Researcher: The target is a bacterial DUF433 domain-containing protein: MGARQSTAEAVLSCVEQTQVQRTEHPHIVRIPGVCGGEPVIENTRISVRLIAGYYKAGMTVEEILRDYPHLAAAAVYDAISYYIDHQAEIEALIEANRIEHVLQRTGLQLGKDGIISRPNQA

The starting nanobody, numbered sequentially along its chain, is: EVQLVESGGGLVQPGRSLTLSCAASGFTVSSNFTGWYRQAPGKQRELVAAIYEYQPLYADSVKGRFTISRDNAKNSIYLQMNSLRPEDTALYYCAALLLEEGLFYWGQGTQVTVSS

Here is the predicted structure of the unmutated complex.
């Protein structure tokens, strides 16, 4: 009873918007409205592009699981396999989620002097 | 309640090292943009280093000398500052951009003074 607002939002998100689209990879699905429809690990909000980013940065599956202990190792390996099968898609998502682009989506930008500011509206 | 508490500042001689720490509460550091900014007297606040997911970012003036790191178990970020120079003298702030909220939070700052 203590998290009334959070509980209501969670229930509405799960029931009204959930339509799981399975992929050829058993642990990887797409859900409209979750991460913009990106491939994610089933029953999580953990995207393939996030796992692929850690993998490309040299992290092992064991190290990734330390940061995300609720994931199954098989699911992490499946996300890496999906990335290998779908490199063009996942690389585009990785690029779109570089720090510079993430800041722009929040209405902020990082200037060359390191100052975060709101850019002019067009 | 979002809180960022810096520590580790002090007076040091040029060429020496310091480690700054920032303990975060009210949000998870691993899923947000977090980092260090600094402000010297008479200057604008500037980014020193940040980390987002697997991606560190450094100001050109500190590349190769400073290292940002994150400890998810302690919900903390750190700044290792090596080869300190007098121009590194500033008030250092821990900062976070909480991406779901779109809001930026600052700590109170910890002073670093590099002087003979």
């Amino acid at each position: 009873m203590g998290a009334r607002q959070s509980t209501a939002e969670a229930v509405l998100s799960c029931v009204e918007q959930t339509q799981v689209q399975r992929t050829e990879h058993p642990h990887i699905v797409r859900i409209p409205g979750v991460c913009g429809g990106e491939p994610v690990i089933e029953n999580t909000r953990i995207s393939v592009r996030l796992i692929a980013g850690y993998y490309k940065a040299g992290m092992t599956v064991e190290e990734i699981l330390r940061d995300y202990p609720h994931l199954a190792a098989a699911a992490v390996y499946d996300a890496i396999s999906y990335y290998i099968d779908h490199q063009a898609e996942i690389e585009a998502l990785i690029e779109a989620n570089r720090i510079e682009h993430v800041l722009q989506r929040t209405g902020l930008q990082l200037g060359k002097d390191g100052i975060i500011s709101r850019p002019n509206q067009a | 309640e979002v809180q960022l508490v810096e520590s580790g500042g002090g007076l040091v001689q040029p060429g020496r090292s310091l480690t700054l720490s920032c303990a975060a509460s009210g949000f998870t550091v691993s899923s947000n943009f977090t980092g260090w900014y600094r402000q010297a007297p008479g200057k604008q606040r500037e980014l020193v280093a940040a980390i987002y997911e697997y991606q560190p970012l450094y100001a050109d003036s500190v590349k190769g000398r400073f290292t940002i790191s994150r400890d998810n178990a302690k919900n903390s970020i750190y700044l290792q500052m090596n080869s300190l120079r007098p121009e590194d003298t500033a008030l250092y702030y821990c900062a976070a951009l909480l991406l779901e909220e779109g809001l930026f939070y600052w700590g109170q700052g910890t002073q670093v003074t590099v002087s003979s």

Modeller: All structures and outcomes here are computed predictions, with no binding measurements behind them.

Researcher: Is complex formation favoured or disfavoured by threonine in place of the binder's Leu57?

Modeller: Disfavoured, in the prediction. This CDR2 leucine rests against the target's Ile99 and Leu110, whereas threonine makes no lasting contact. A shorter, more polar side chain probably covers that hydrophobic surface less well. The starting design stays.

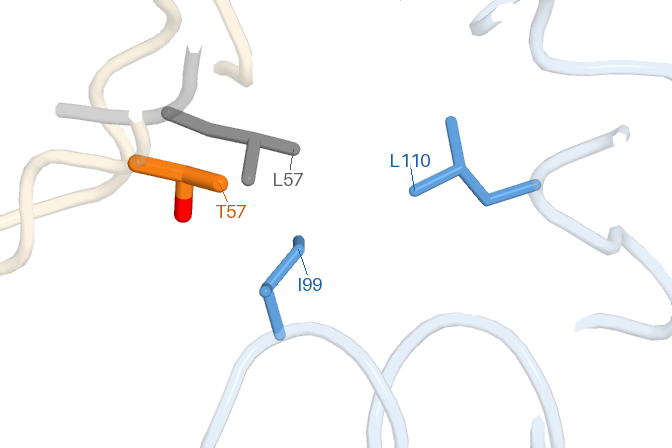
Threonine (orange) in place of Leu57 (gray), with the target's Ile99 and Leu110 in blue. These views use one predicted model apiece and draw its polar contacts as dashes; the text goes by what most predictions agree on, which may be fewer bonds.

Researcher: Does a variant with tryptophan in place of Phe33 and glutamine in place of Glu53 outperform the starting design?

Modeller: No, it is predicted to underperform badly, with no reliable binding pose, and is dropped. Phe33 in CDR1 lies against the target's Ile99, Leu103 and Ile116. Glu53 in CDR2 forms a salt bridge with target Arg49 and touches Leu50. The extra bulk, the lost charge or both could be responsible.

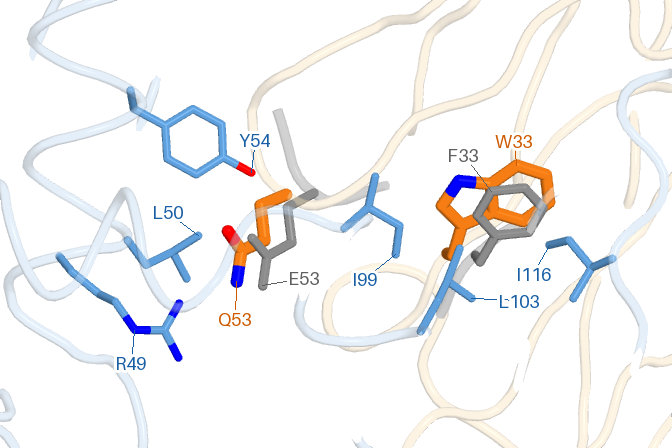
Glutamine in place of Glu53 and tryptophan in place of Phe33, with target Arg49, Leu50, Ile99, Leu103 and Ile116.

Researcher: Do arginine in place of Ser30 and glutamate in place of Gln55 leave binding intact?

Modeller: Yes, and they improve predicted binding, so both are kept. In CDR1, Ser30 has no steady partner, but the longer arginine hydrogen-bonds to the backbone of target Asp67 and leans on Tyr68. In CDR2, position 55 trades hydrogen bonds to the backbone of target Asn97 and Ile99 for a salt bridge with Arg98. Elsewhere, binder Tyr37 gains a hydrogen bond to the backbone of target Gly114, and binder Leu57 loses its packing against target Leu110. This variant alone cannot divide the credit.

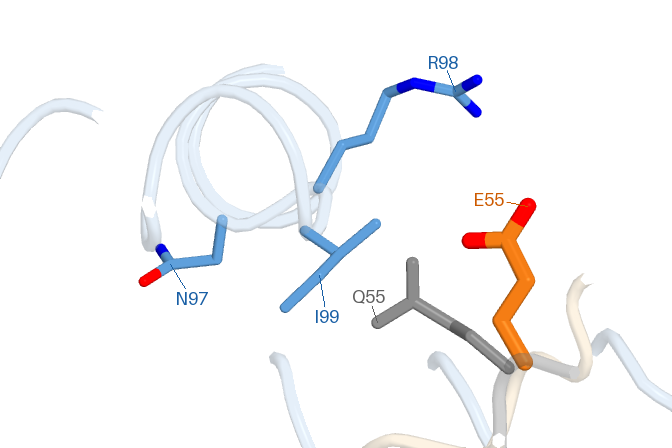
Glutamate in place of Gln55, with target Asn97, Arg98 and Ile99.

Researcher: Is complex formation favoured or disfavoured by tryptophan in place of the binder's Tyr54?

Modeller: Favoured, as modelled, and the edit joins the best design so far. Both rings at this CDR2 position sit against the target's helical Leu50, Gly53 and Tyr54, but tryptophan also reaches Ala57. Glycine leaves room on a helix face, which the larger ring probably fills better. The gain comes despite binder Tyr52 losing contact with target Val102.

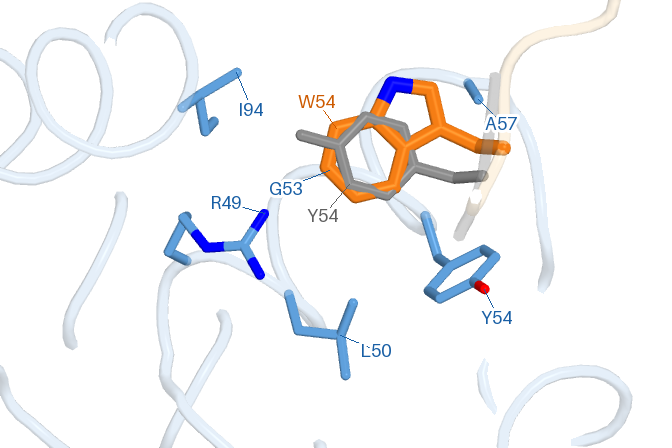
Tryptophan in place of binder Tyr54, with target Leu50, Gly53, Tyr54 and Ala57.

Researcher: Does glutamine in place of that Trp54 outperform the best design so far?

Modeller: No, its predicted binding is far poorer, and the binder cannot be placed with confidence. A flexible, polar amide is presumably a poor substitute for a broad ring over the target's Leu50, Gly53, Tyr54 and Ala57. Trp54 stays.

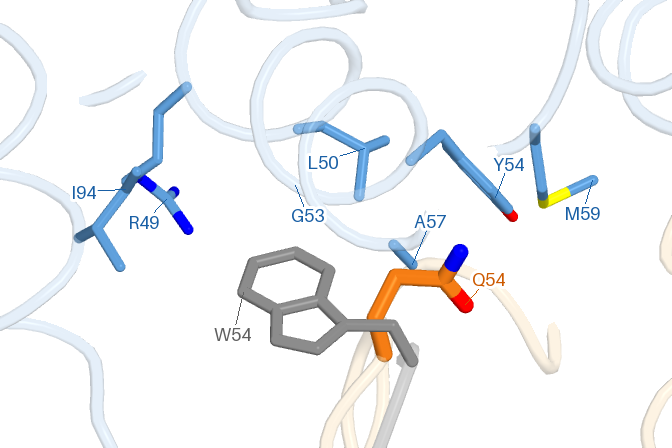
Glutamine in place of Trp54, with target Leu50, Gly53, Tyr54 and Ala57.

Researcher: Do tyrosine in place of Glu53 and threonine in place of Trp54 leave binding intact?

Modeller: No, they severely impair predicted binding and leave the pose uncertain, so neither is kept. The variant removes both the charge that pairs with target Arg49 and the ring covering the adjoining helix face, which probably undoes CDR2's hold there.

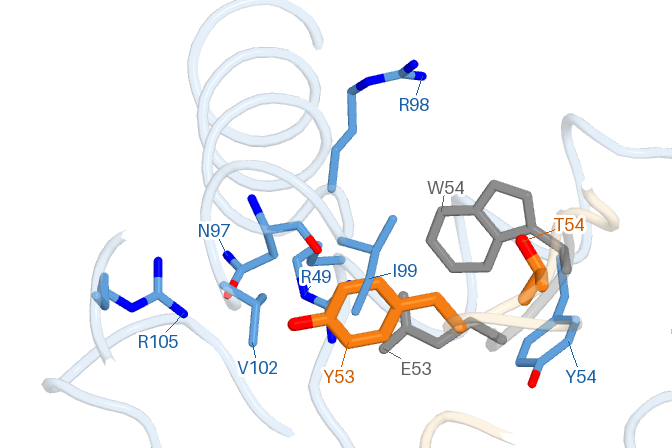
Threonine in place of Trp54 and tyrosine in place of Glu53, overlaid on the earlier pose, with target Arg49, Tyr54, Asn97 and Ile99.

Researcher: Is the complex favoured or disfavoured by phenylalanine in place of Glu55?

Modeller: Strongly disfavoured in the prediction, which finds no dependable pose. Phenylalanine can offer neither glutamate's salt bridge to target Arg98 nor the earlier glutamine's hydrogen bonds, so this site seems to need a polar side chain. Glu55 stays.

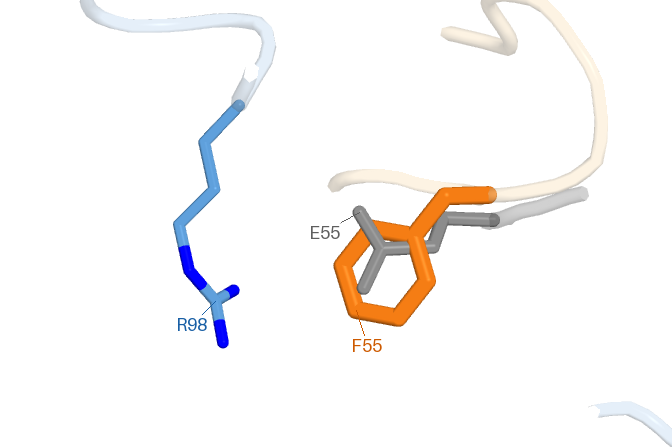
Phenylalanine in place of Glu55, with target Arg98.

Researcher: Take serine in place of each of Arg30, Tyr52 and Glu55, plus aspartate in place of Leu97. Does that outperform the best design so far?

Modeller: No, it is predicted to do far worse and is discarded. Its pose is unresolved, but the serines remove side chains that engage the target's Asp67, Tyr68, Ile99 and Arg98. Aspartate puts a charge where CDR3's Leu97 meets target Leu108 and Ile116. Any of these could be costly.

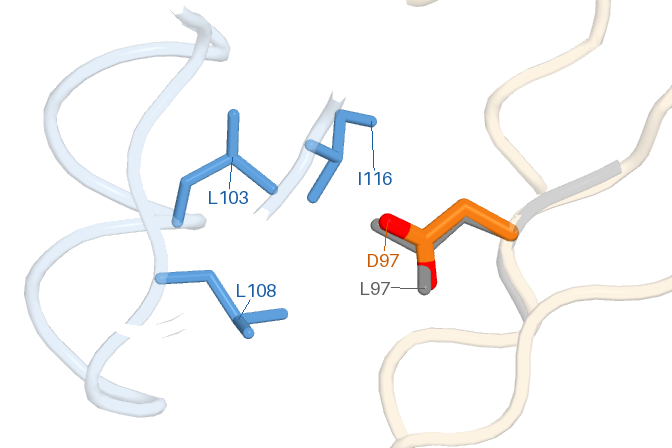
Aspartate in place of Leu97, overlaid on the earlier pose, with target Leu103, Leu108 and Ile116.

Researcher: Is binding left intact with lysine in place of Arg30, asparagine in place of Tyr52 and phenylalanine in place of Leu57?

Modeller: No, modelled binding is greatly impaired, with no trustworthy pose, and none is retained. Lysine keeps the charge but may not reproduce arginine's hydrogen bond to target Asp67. Asparagine removes the CDR2 ring lying on target Ile99, and phenylalanine enlarges a residue that only grazes target Leu110. Their effects cannot be separated.

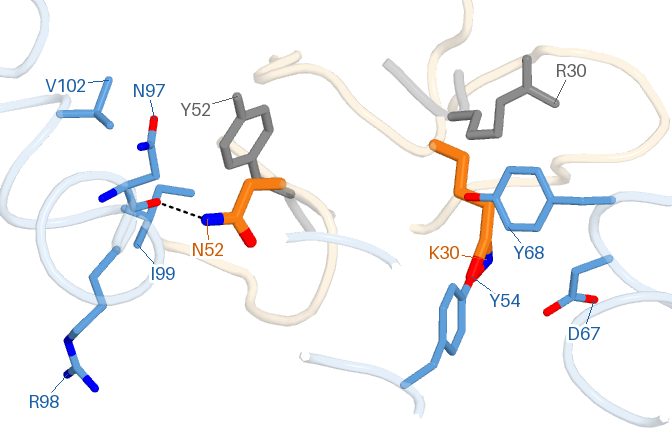
Lysine in place of Arg30 and asparagine in place of Tyr52, with target Asp67, Tyr68, Ile99 and Val102.

Researcher: Is complex formation favoured or disfavoured by threonine in place of Arg30 and alanine in place of Glu53?

Modeller: Heavily disfavoured, according to the prediction, and no clear pose emerges. Threonine is probably too short to reach target Asp67 and Tyr68, and alanine cannot pair with target Arg49. Both edits are dropped.

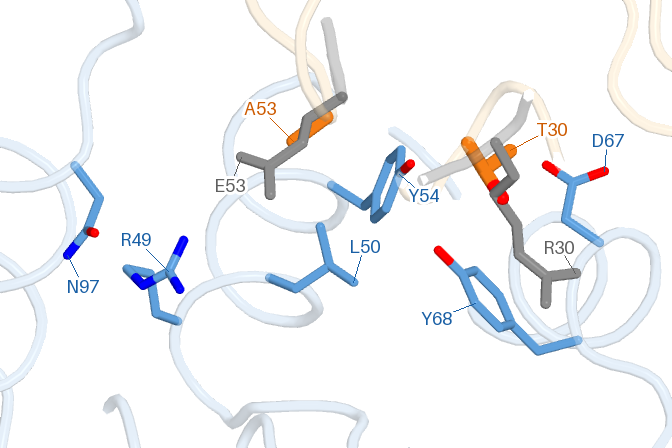
Alanine in place of Glu53 and threonine in place of Arg30, with target Arg49, Leu50, Asp67 and Tyr68.

Researcher: Does the variant with glutamine back in place of Glu55 outperform the best design so far?

Modeller: No, it underperforms in the prediction, so Glu55 remains. Glutamine recovers its hydrogen bonds to the backbone of target Asn97 and Ile99 and touches Arg98, but the salt bridge is gone. Binder Tyr52 regains target Val102, while binder Leu47 loses a backbone hydrogen bond with target Asp113. As a single edit, this suggests that charge pairing is worth more here than neutral hydrogen bonds.

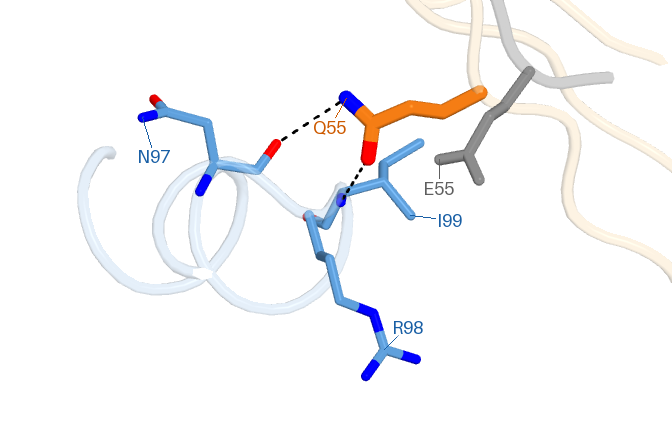
Glutamine in place of Glu55, with target Asn97, Arg98 and Ile99.

Researcher: Do serine in place of Arg30, tyrosine in place of Trp54, glutamine in place of Glu55 and threonine in place of Pro56 leave binding intact?

Modeller: No, they impair predicted binding and are set aside. Three restore starting residues, giving up Arg30's contacts, the reach to target Ala57 and the salt bridge to target Arg98, though glutamine's hydrogen bonds return. Position 56 in CDR2 has no steady contact either way. The binder's framework Tyr37 and Asn72 also lose contacts.

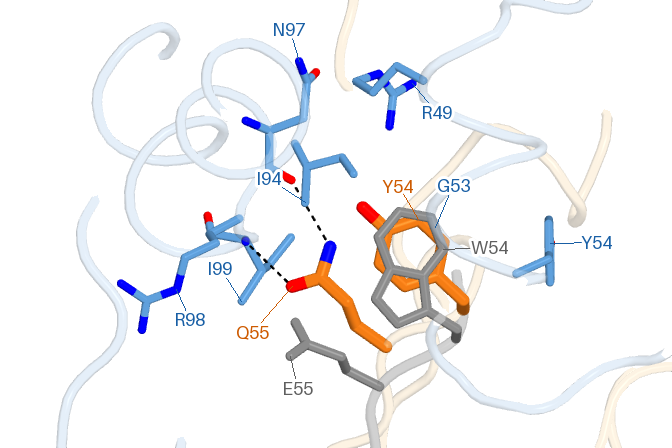
Tyrosine in place of Trp54 and glutamine in place of Glu55, with target Gly53, Tyr54, Asn97, Arg98 and Ile99.

Researcher: Is the complex favoured or disfavoured by leucine in place of Arg30 and asparagine in place of Tyr52?

Modeller: It is predicted to be sharply disfavoured, without a credible pose, and neither edit is kept. Leucine's side chain cannot hydrogen-bond to target Asp67, and asparagine offers target Ile99 little hydrophobic surface. Either loss might account for it.

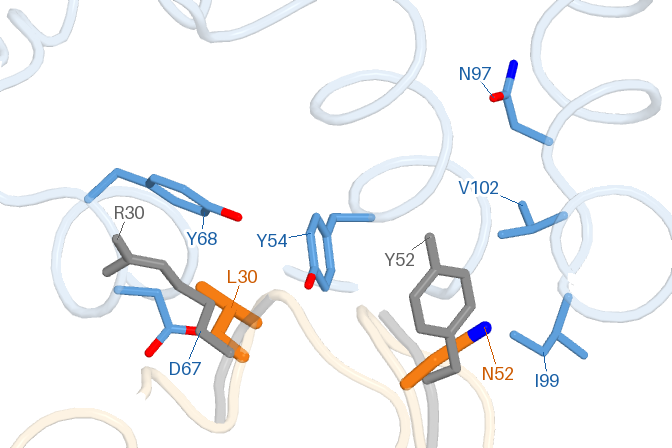
Leucine in place of Arg30 and asparagine in place of Tyr52, overlaid on the earlier pose, with target Asp67, Tyr68 and Ile99.

Researcher: With aspartate in place of Ser31, tyrosine in place of Phe33 and leucine in place of Phe104, does the variant outperform the best design so far?

Modeller: Yes, it is predicted to outperform, and all three carry forward. In CDR1, Asp31 brushes target Tyr68 where serine has no steady contact, and Tyr33 keeps phenylalanine's contacts with target Ile99 and Ile116. In CDR3, Leu104 only skims that Ile116, which Phe104 presses against. Binder Tyr37 and Leu47 lose contacts with target Gly114 and Asp113, respectively. These contacts do not explain the gain.

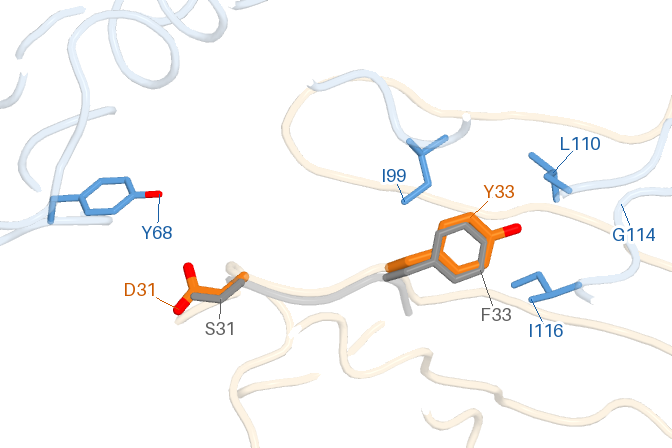
Tyrosine in place of Phe33 and aspartate in place of Ser31, with target Tyr68, Ile99 and Ile116.

Researcher: Do phenylalanine in place of Asp31, histidine in place of Tyr33, isoleucine in place of Glu53 and tryptophan in place of Leu97 leave binding intact?

Modeller: No, computed binding falls steeply and the pose becomes unreliable, so all are dropped. Isoleucine forfeits the salt bridge to target Arg49, histidine offers target Ile99 a smaller, more polar ring, and tryptophan may crowd target Leu108 and Ile116. No single edit can be blamed.

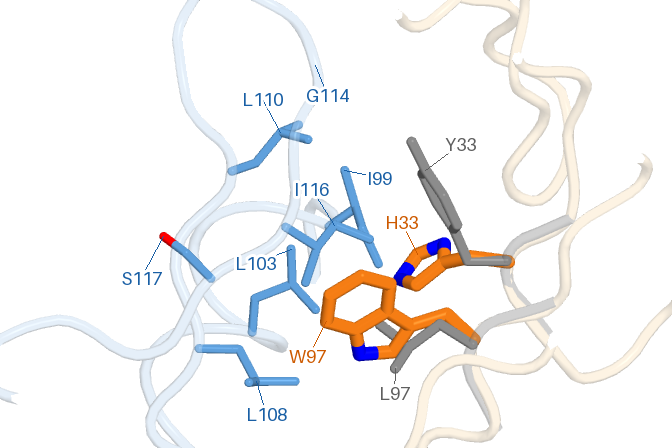
Tryptophan in place of Leu97 and histidine in place of Tyr33, overlaid on the earlier pose, with target Ile99, Leu108 and Ile116.

Researcher: Is complex formation favoured or disfavoured by valine in place of Thr34, isoleucine in place of Pro56, tyrosine in place of Leu97 and arginine in place of the binder's Leu103?

Modeller: Favoured, in the prediction, and all four are kept. The pose shifts: where Leu97 meets target Leu108 and Ile116, Tyr97 instead lies against target Arg105 and Thr106 and hydrogen-bonds to the Arg105 backbone. Binder Tyr33 exchanges target Ile116 for Val102 and Leu103, and binder Tyr52 regains that Val102. Ile56 just brushes target Ile99, while positions 34 in CDR1 and 103 in CDR3 make no steady contact before or after. Tyr97 is a plausible contributor, but no variant isolates it.

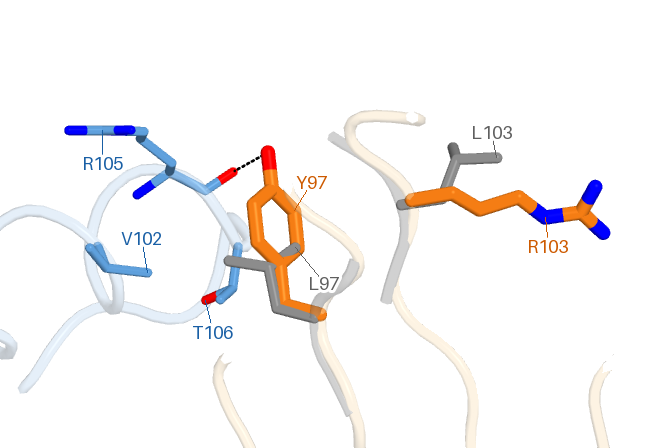
Tyrosine in place of Leu97 and arginine in place of binder Leu103, with the earlier binder overlaid on the variant's pose beside target Val102, Arg105 and Thr106.

Researcher: Which design is best overall?

Modeller: That last variant, which has a confidently modelled interface and is predicted to bind far better than the start: EVQLVESGGGLVQPGRSLTLSCAASGFTVRDNYVGWYRQAPGKQRELVAAIYEWEILYADSVKGRFTISRDNAKNSIYLQMNSLRPEDTALYYCAAYLLEEGRLYWGQGTQVTVSS

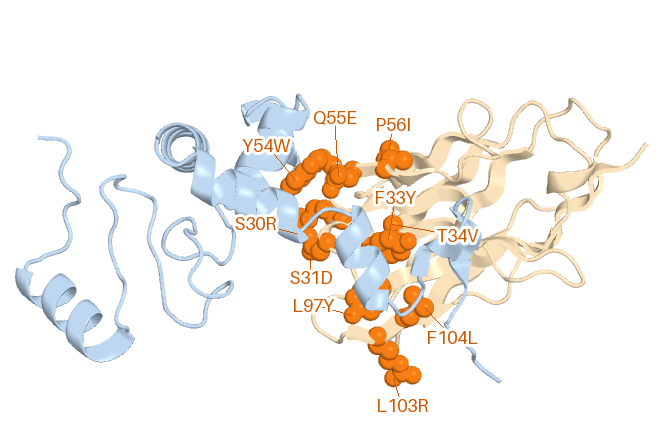
The final complex, with the target pale blue, the binder pale orange and side chains that differ from the start as orange spheres.

Researcher: What does this target want from a binder?

Modeller: The predictions most clearly favour a large aromatic at binder position 54, over the target helix around Gly53, and glutamate at 55, paired with target Arg98. They also prefer leucine to threonine at 57, beside target Ile99. Single edits support all three.

With less certainty, since these change only in combination, they favour Glu53 opposite target Arg49, Arg30 reaching target Asp67 and Tyr68, aromatic rings at 33 and 52 over target Ile99 and Val102, and Tyr97 against target Arg105 and Thr106. The binder's Tyr37, Leu47, Leu104 and Trp106 add hydrophobic cover around target Leu108 and Ile116.

The predictions argue against a smaller polar residue at binder position 54 or a hydrophobic ring at 55. Every variant that removes the charge at 53 or the ring at 52 is also predicted to bind far worse, so both are best preserved.